Target, bacilliredoxin SAOUHSC_01610: MDMNFDLYMNGVVEQARNEIESAGYEQLTTAEDVDKVLKQDGTTLVMINSVCGCAGGIARPAASHALHYDVLPDRLVTVFAGQDKEATQRAREYFEGYAPSSPSFALVKDGKITEMIERHQIEGHDVMNVINQLQTLFNKYCEER

Starting minibinder: KYTAEELLRDIKRNAESDARDFVRNFGKEFSSSLSDEDLFLIFYYIFFNYYLDEYYDFLRKNQ

Folding the sequences together gives this model.
């Protein structure tokens, strides 16, 4: 029983990592890697990945499909809540004013948080709704390509 | 900006939702002898502690 749970969860985690990386997001696993990316000038979209059902059913598909757009962030990265705890905690230190939320998206511009799309804006919404939220965020903060 | 009561409510809601999803999608594969309610309680406990850990660091830093 416990072995089956751990084995199954490892598969869920690996699938979730592969899906978001295949969509073009760089996975950050250490606090140092987070700092190297999030302190840069320009725009970075951070996807806070999770094993939960709304991450797999909504957030990851939206993260992929939202990129079919003319206005995009300069960088795409991800941290995996509950798996890469050091990186996730460090990323959340950039999200000043926001409580922990997973799955979520954060747009960081010039080293500072702008806006987040939090779990309550993802869970219970269809994928197209979240795509529209992401593209609205891109229009608002990202410069021409 | 968040009170402790609001954070605890979020922890409970997220853990409940995740546990229900996990029982629905994977519960029978992990055990045919436990009821859905028993499986829910196990997964709820796991996810509750996961979110509590995440929010505990947030709460300590905002004291």

All structures and outcomes here come from prediction rather than measurement.

The first candidate, D18L+F43Y, sharply lowers predicted binding. In the starting baseline, binder Asp18 forms a salt bridge with target Arg119, and binder Phe43 rests on target Phe5. Leucine cannot pair with a charge, and tyrosine brings a hydroxyl to a nonpolar contact. Either could hurt, but the candidate has no reliable bound model to check.

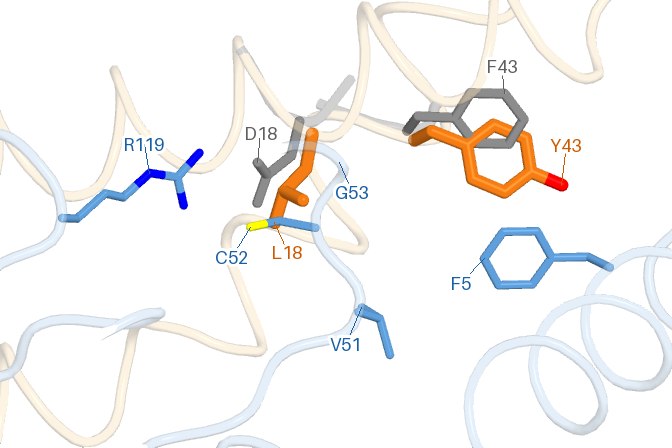
D18L+F43Y laid onto the baseline pose, with old side chains gray, new ones orange, and target residues including Phe5, Cys52 and Arg119 blue. In every panel, a dashed line is a polar contact in that particular model; the text follows the consensus of the predictions, so the two can differ.

With N14K+Y55W+K61H applied, binding is predicted to be greatly reduced. The binder's placement becomes uncertain, leaving only the old contacts as clues. Its new Lys14 would put a positive charge beside target Arg119, tryptophan would remove the hydrogen-bonding hydroxyl at target Pro100, and a mostly neutral histidine would weaken the salt bridge to target Glu93.

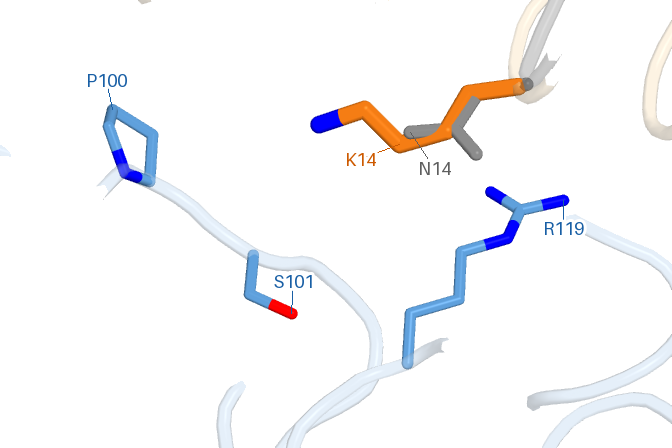
N14K laid onto the baseline pose, with target Pro100, Ser101 and Arg119.

With D21Y+E29L+F30N, the binder ranks far above the baseline in predicted binding. Binder Tyr21 packs against target Gly53 and binder Leu29 against target Tyr8, where the old acidic residues hardly made contact. Binder Asn30 gives up the phenylalanine's packing on target Asn4, Phe5 and Tyr8. Trading carboxylates for larger nonpolar surfaces plausibly outweighs that loss. All three mutations carry forward.

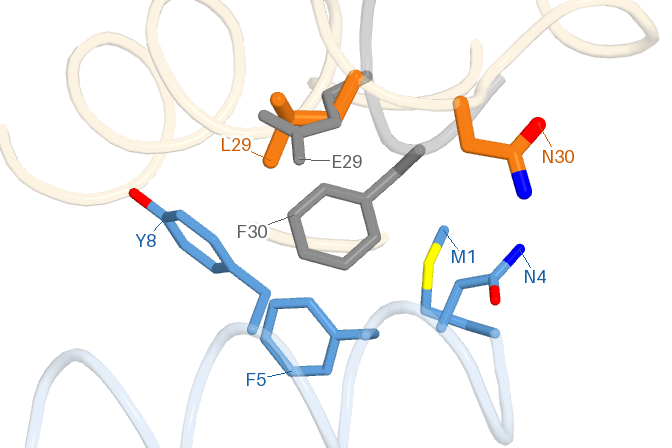
E29L+F30N with target Met1, Asn4, Phe5 and Tyr8.

What L29P+F58Y produces is much weaker predicted binding. Binder Pro29 loses the leucine's contact with target Tyr8, while binder Tyr58 stays on target Ala99 and Pro100 but leaves Tyr98. Proline may unsettle the end of the binder's first helix in this particular sequence, though the two effects cannot be separated. The baseline stays.

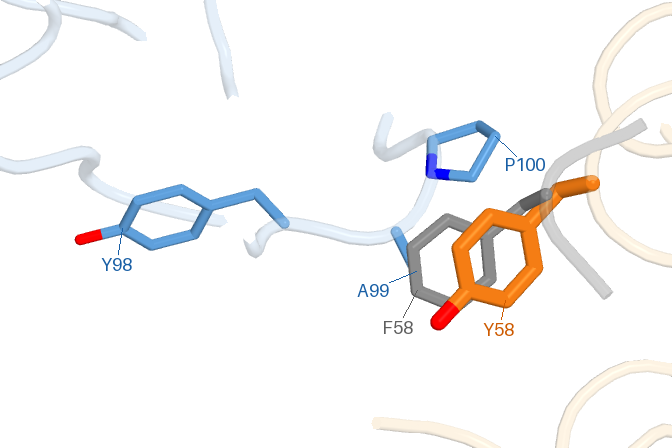
F58Y beside target Tyr98, Ala99 and Pro100.

Here N14D+L39A+E54F lowers modelled binding severely. No dependable complex emerges. In the baseline, binder Asn14 hydrogen-bonds to target Arg119, binder Leu39 has no lasting contact, and binder Glu54 pairs with target Arg92. Phenylalanine cannot keep that salt bridge, which makes E54F a reasonable suspect.

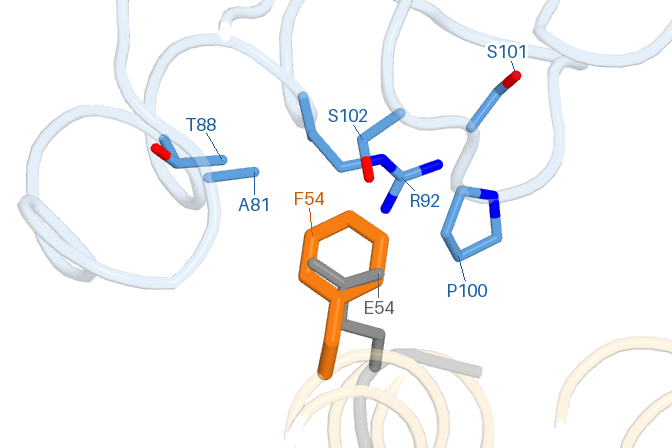
E54F among target Thr88, Arg92 and Pro100.

With L7I+F47Y applied, binding is expected to be much reduced. Binder Ile7 loses a faint contact with target Ala99, while binder Tyr47 packs more fully on target Val51. Elsewhere, the binder loses packing on target Met1 and a hydrogen bond to target Glu118. The changes at the mutated sites do not explain so large a drop.

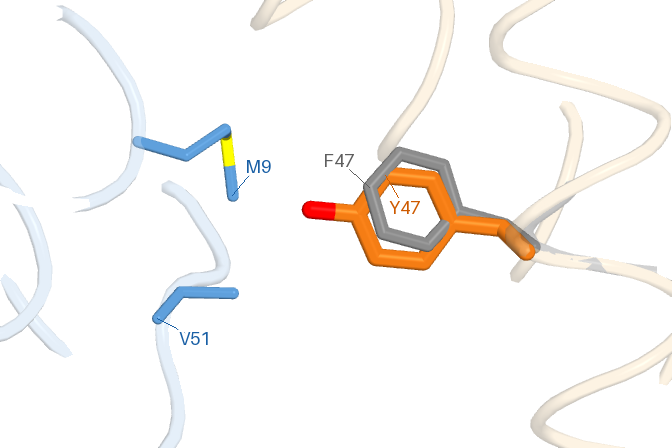
F47Y with target Met9 and Val51.

With Y55A+F58Y, the binder is predicted to rank above the baseline. Binder Ala55 only grazes target Pro100, giving up the tyrosine's hydrogen bond to its backbone, while binder Tyr58 covers target Tyr98, Ala99 and Pro100. Binder Phe47 also settles onto target Val51. Since F58Y fares badly alongside L29P, context seems to matter; perhaps the small alanine leaves room for the nearby ring. This becomes the baseline.

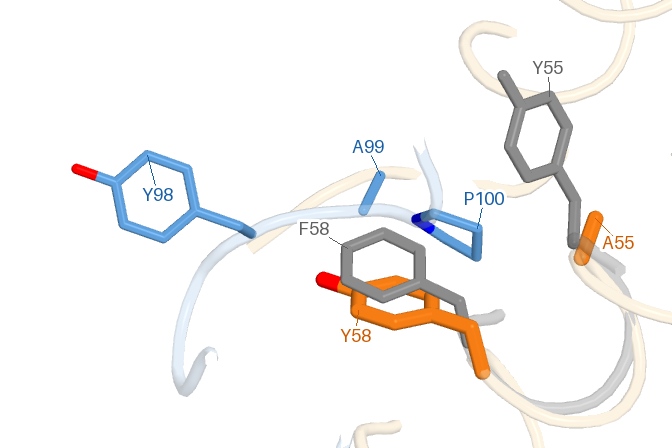
Y55A+F58Y at target Tyr98, Ala99 and Pro100.

What D10I+N14W+Y58W produces is far weaker computed binding. The model cannot place the binder with confidence. Binder Asp10 has no stable contact to lose, but positions 14 and 58 already lie against target Arg119 and the Tyr98 to Pro100 loop, respectively, where tryptophan may be too bulky.

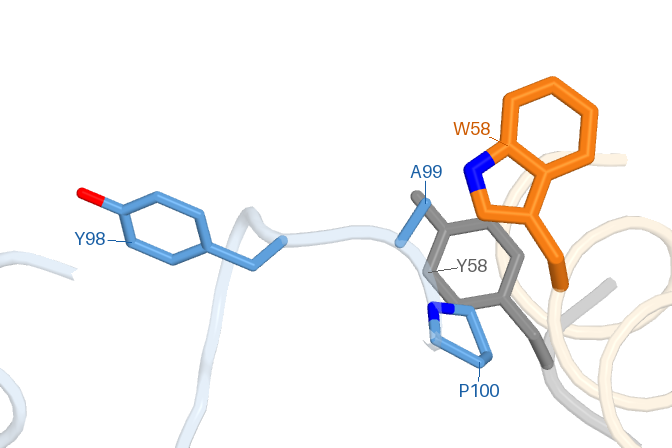
Y58W at target Tyr98, Ala99 and Pro100.

Here D18P+Y21R+F26M lowers predicted binding steeply. The bound arrangement is unresolved. Proline removes the salt bridge to target Arg119 and probably distorts the binder's first helix, while the other mutations take aromatic rings away from target Gly53 and from the target helix bearing Phe5 and Tyr8.

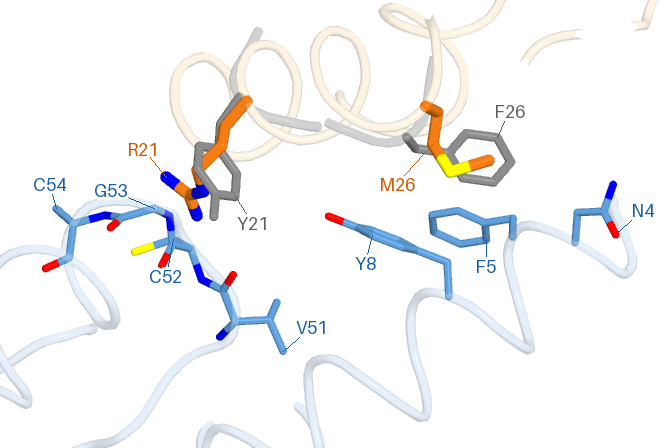
Y21R+F26M laid onto the baseline pose, with target Phe5, Tyr8 and Gly53.

With L7F+Y21R applied, modelled binding is strongly reduced. Again there is no trustworthy pose. Target Gly53 has no side chain, so its backbone may suit the flat ring of binder Tyr21 better than a flexible, charged arginine. Extra bulk at binder position 7, near target Ala99, could also contribute.

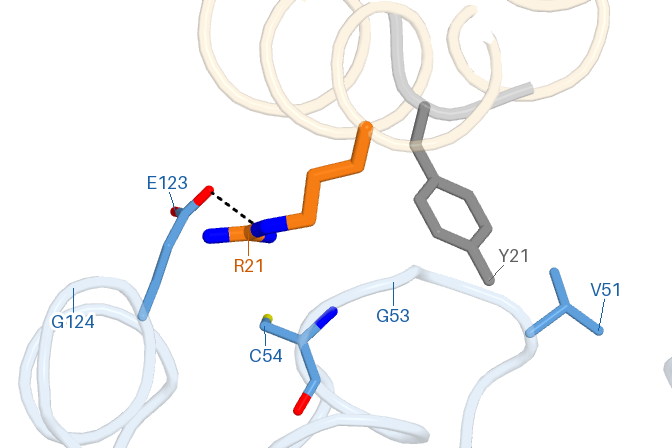
Y21R near target Val51, Gly53 and Glu123.

With Y51H+D57Q, the binder ranks below the baseline in the prediction. Binder Tyr51 hydrogen-bonds to target Arg119, which the shorter histidine scarcely reaches. Binder Gln57 gains packing on target Gln89, and the hydrogen bond from binder Tyr50 moves from target Gly82 to Ser102. The lost link to the arginine may cost more than the new contacts return.

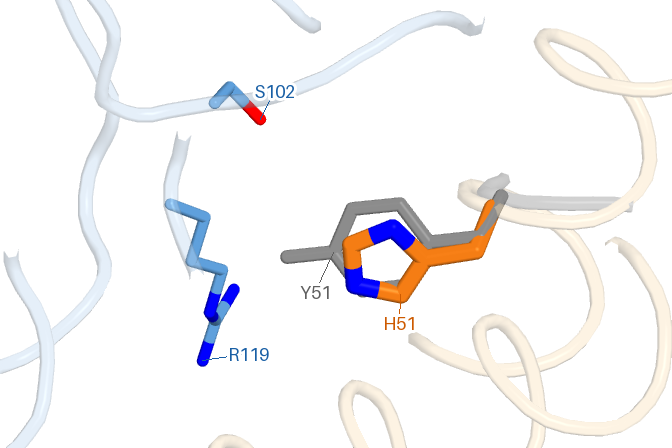
Y51H with target Ser102 and Arg119.

What Y21D+L29E+N30F produces is weaker predicted binding. Restoring these starting residues puts binder Phe30 back on target Phe5, but the acidic side chains only brush target Gly53 and Tyr8. Binder Phe22 and Phe26 also lose some packing. The reversal supports keeping the earlier trio as a group.

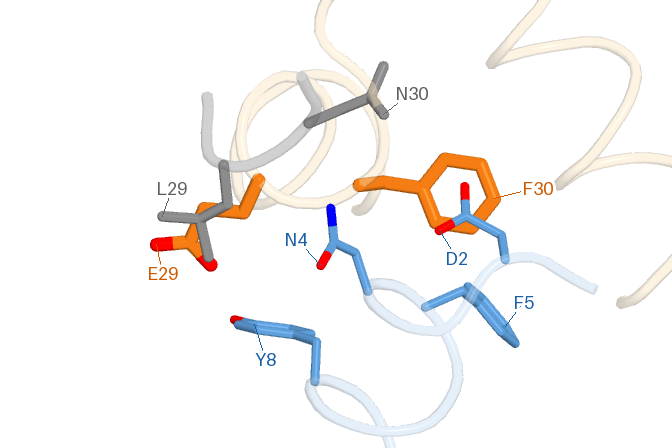
L29E+N30F with target Asn4, Phe5 and Tyr8.

Here Y21L+Y50K+E54L lowers computed binding by a wide margin. With no credible complex, the reasons are tentative. The binder gives up its ring against target Gly53, another against target Ala81 and Gly82, and its salt bridge to target Arg92, whose charge might also repel the new lysine.

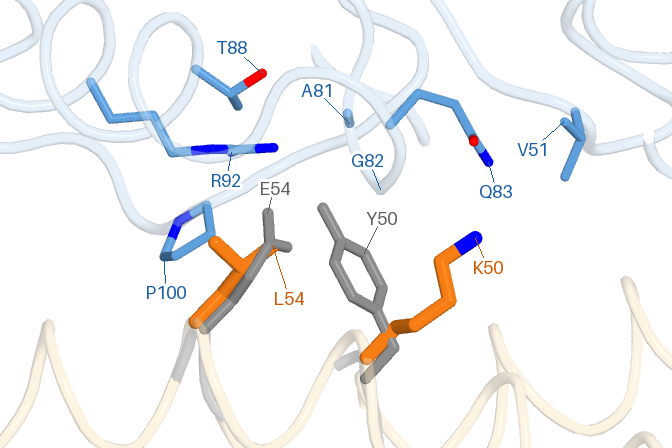
Y50K+E54L laid onto the baseline pose, with target Ala81, Gly82 and Arg92.

With N14D+Y50M+D57V applied, binding is predicted to be enhanced. Binder Asp14 adds a salt bridge to target Arg119, despite lying near the like charge of target Glu123. Binder Met50 keeps contact with target Gly82 without the tyrosine's backbone hydrogen bond, and binder Val57 packs on target Gln89, which aspartate hardly touches. The charge pair and nonpolar packing may both help. N14D is evidently acceptable here, adding to the suspicion of E54F in its earlier combination. All three mutations join the baseline.

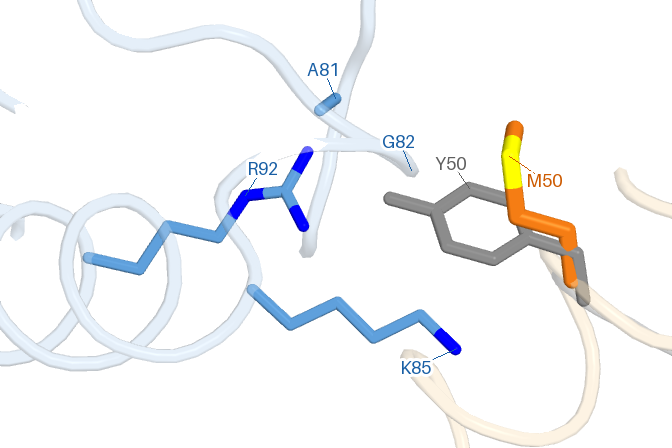
Y50M with target Ala81, Gly82, Lys85 and Arg92.

With F22I+S33F+I42L, the binder is expected to rank below the baseline. Binder Phe22 spans target Tyr8, Met9, Val12 and Val51, whereas isoleucine keeps only Met9. Binder Leu42 picks up target Met1, and binder Phe33 finds no steady partner. A smaller, branched side chain at 22 probably underfills the hydrophobic patch.

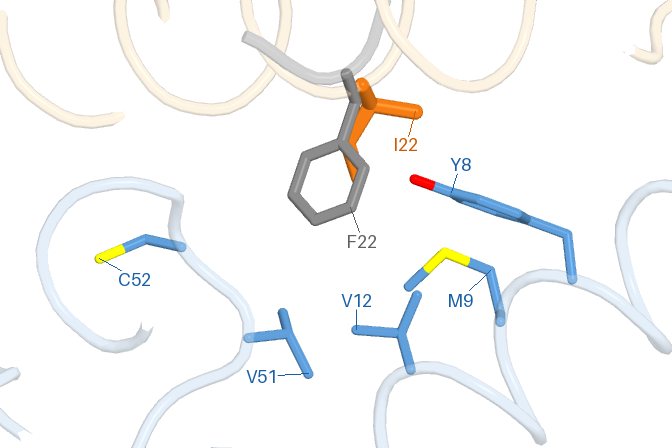
F22I among target Tyr8, Met9, Val12 and Val51.

What F26H+N30Y+K61R produces is essentially unaltered predicted binding. Binder His26 hydrogen-bonds to target Tyr8 but leaves target Phe5, which binder Tyr30 now covers while hydrogen-bonding to target Asp2 and the Met1 backbone. Binder Arg61 touches target Glu93 without the lysine's salt bridge. Gains and losses appear to cancel, and the baseline stays.

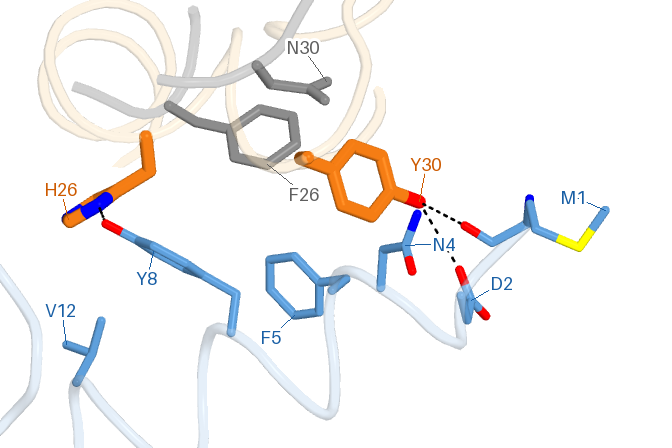
F26H+N30Y with target Asp2, Phe5 and Tyr8, the old binder laid onto the new pose.

Here F22I+F43M+E54N lowers expected binding. Binder Ile22 reaches target Phe5 and Met9 but again loses Tyr8, Val12 and Val51. Binder Met43 preserves the contact with target Phe5, while neutral binder Asn54 stays on target Pro100 without pairing with Arg92. Both losses echo earlier candidates, suggesting that the ring and the charge matter.

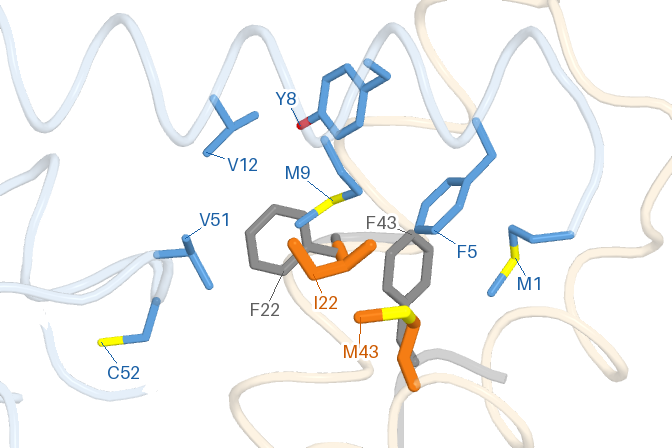
F22I+F43M with target Phe5, Tyr8, Met9 and Val51.

With F26D+E54D+Y58I applied, predicted binding is heavily reduced. Binder Asp54 retains the salt bridge to target Arg92 but loses Pro100. Binder Asp26 hydrogen-bonds to target Tyr8 but leaves Phe5, and binder Ile58 no longer reaches target Ala99. Binder Phe22 also loses much of its hydrophobic patch. The polar contacts apparently cannot offset so much lost packing.

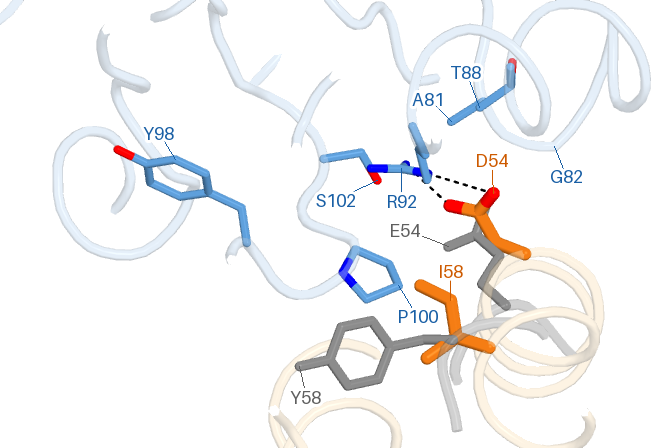
E54D+Y58I with target Arg92, Tyr98 and Pro100.

With L29P+N30Y, the binder ranks roughly alongside the baseline in modelled binding. This time binder Pro29 stays against target Tyr8, and binder Tyr30 takes up target Phe5 as binder Phe26 shifts toward target Val12. Packing seems to be redistributed, making proline tolerable in this setting. Neither mutation is kept.

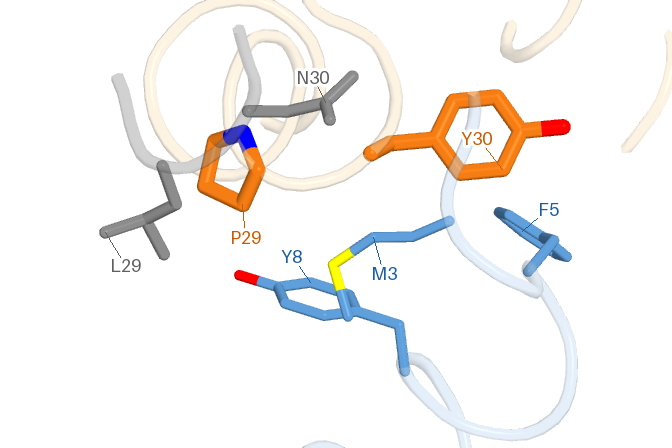
L29P+N30Y with target Met3, Phe5 and Tyr8, the old binder laid onto the new pose.

The best design overall carries N14D+D21Y+E29L+F30N+Y50M+Y55A+D57V+F58Y. It is predicted to bind far better than the start, with a confidently modelled interface.

Final sequence: KYTAEELLRDIKRDAESDARYFVRNFGKLNSSSLSDEDLFLIFYYIFFNMYLDEAYVYLRKNQ

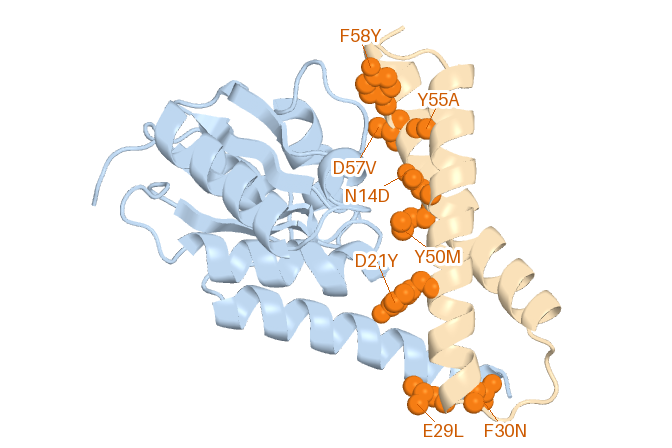
The final complex, with the target pale blue, the binder pale orange, and side chains that differ from the start as orange spheres.

The predictions favor a binder that meets the target's arginines with acidic and hydrogen-bonding side chains. Binder Asp14, Asp18 and Tyr51 engage target Arg119, and binder Glu54 is long enough to both pair with target Arg92 and rest on Pro100. Binder Ser17 and Lys61 add polar links to target Glu123 and Glu93, respectively.

They also favor broad nonpolar coverage: an aromatic ring at binder position 21 over target Gly53, phenylalanine at 22 across target Tyr8, Met9, Val12 and Val51, and a tyrosine-sized ring at 58 on target Ala99 and Pro100, with a small neighbor at 55. Binder Phe26, Leu29 and Phe43 cover the target's Phe5 and Tyr8 patch, where a tyrosine at binder position 30 can share the work. Uncharged binder Met50 and Val57 suit target Gly82 and Gln89, and the hydrogen bonds from the original tyrosines at 50 and 55 appear dispensable.

The predictions disfavor candidates that remove the acid at binder position 18 or 54, put lysine or tryptophan at 14, replace the ring at 21 or 22, shorten Tyr51, or place tryptophan or isoleucine at 58. Because every candidate combines mutations, each of these single-position preferences remains an inference.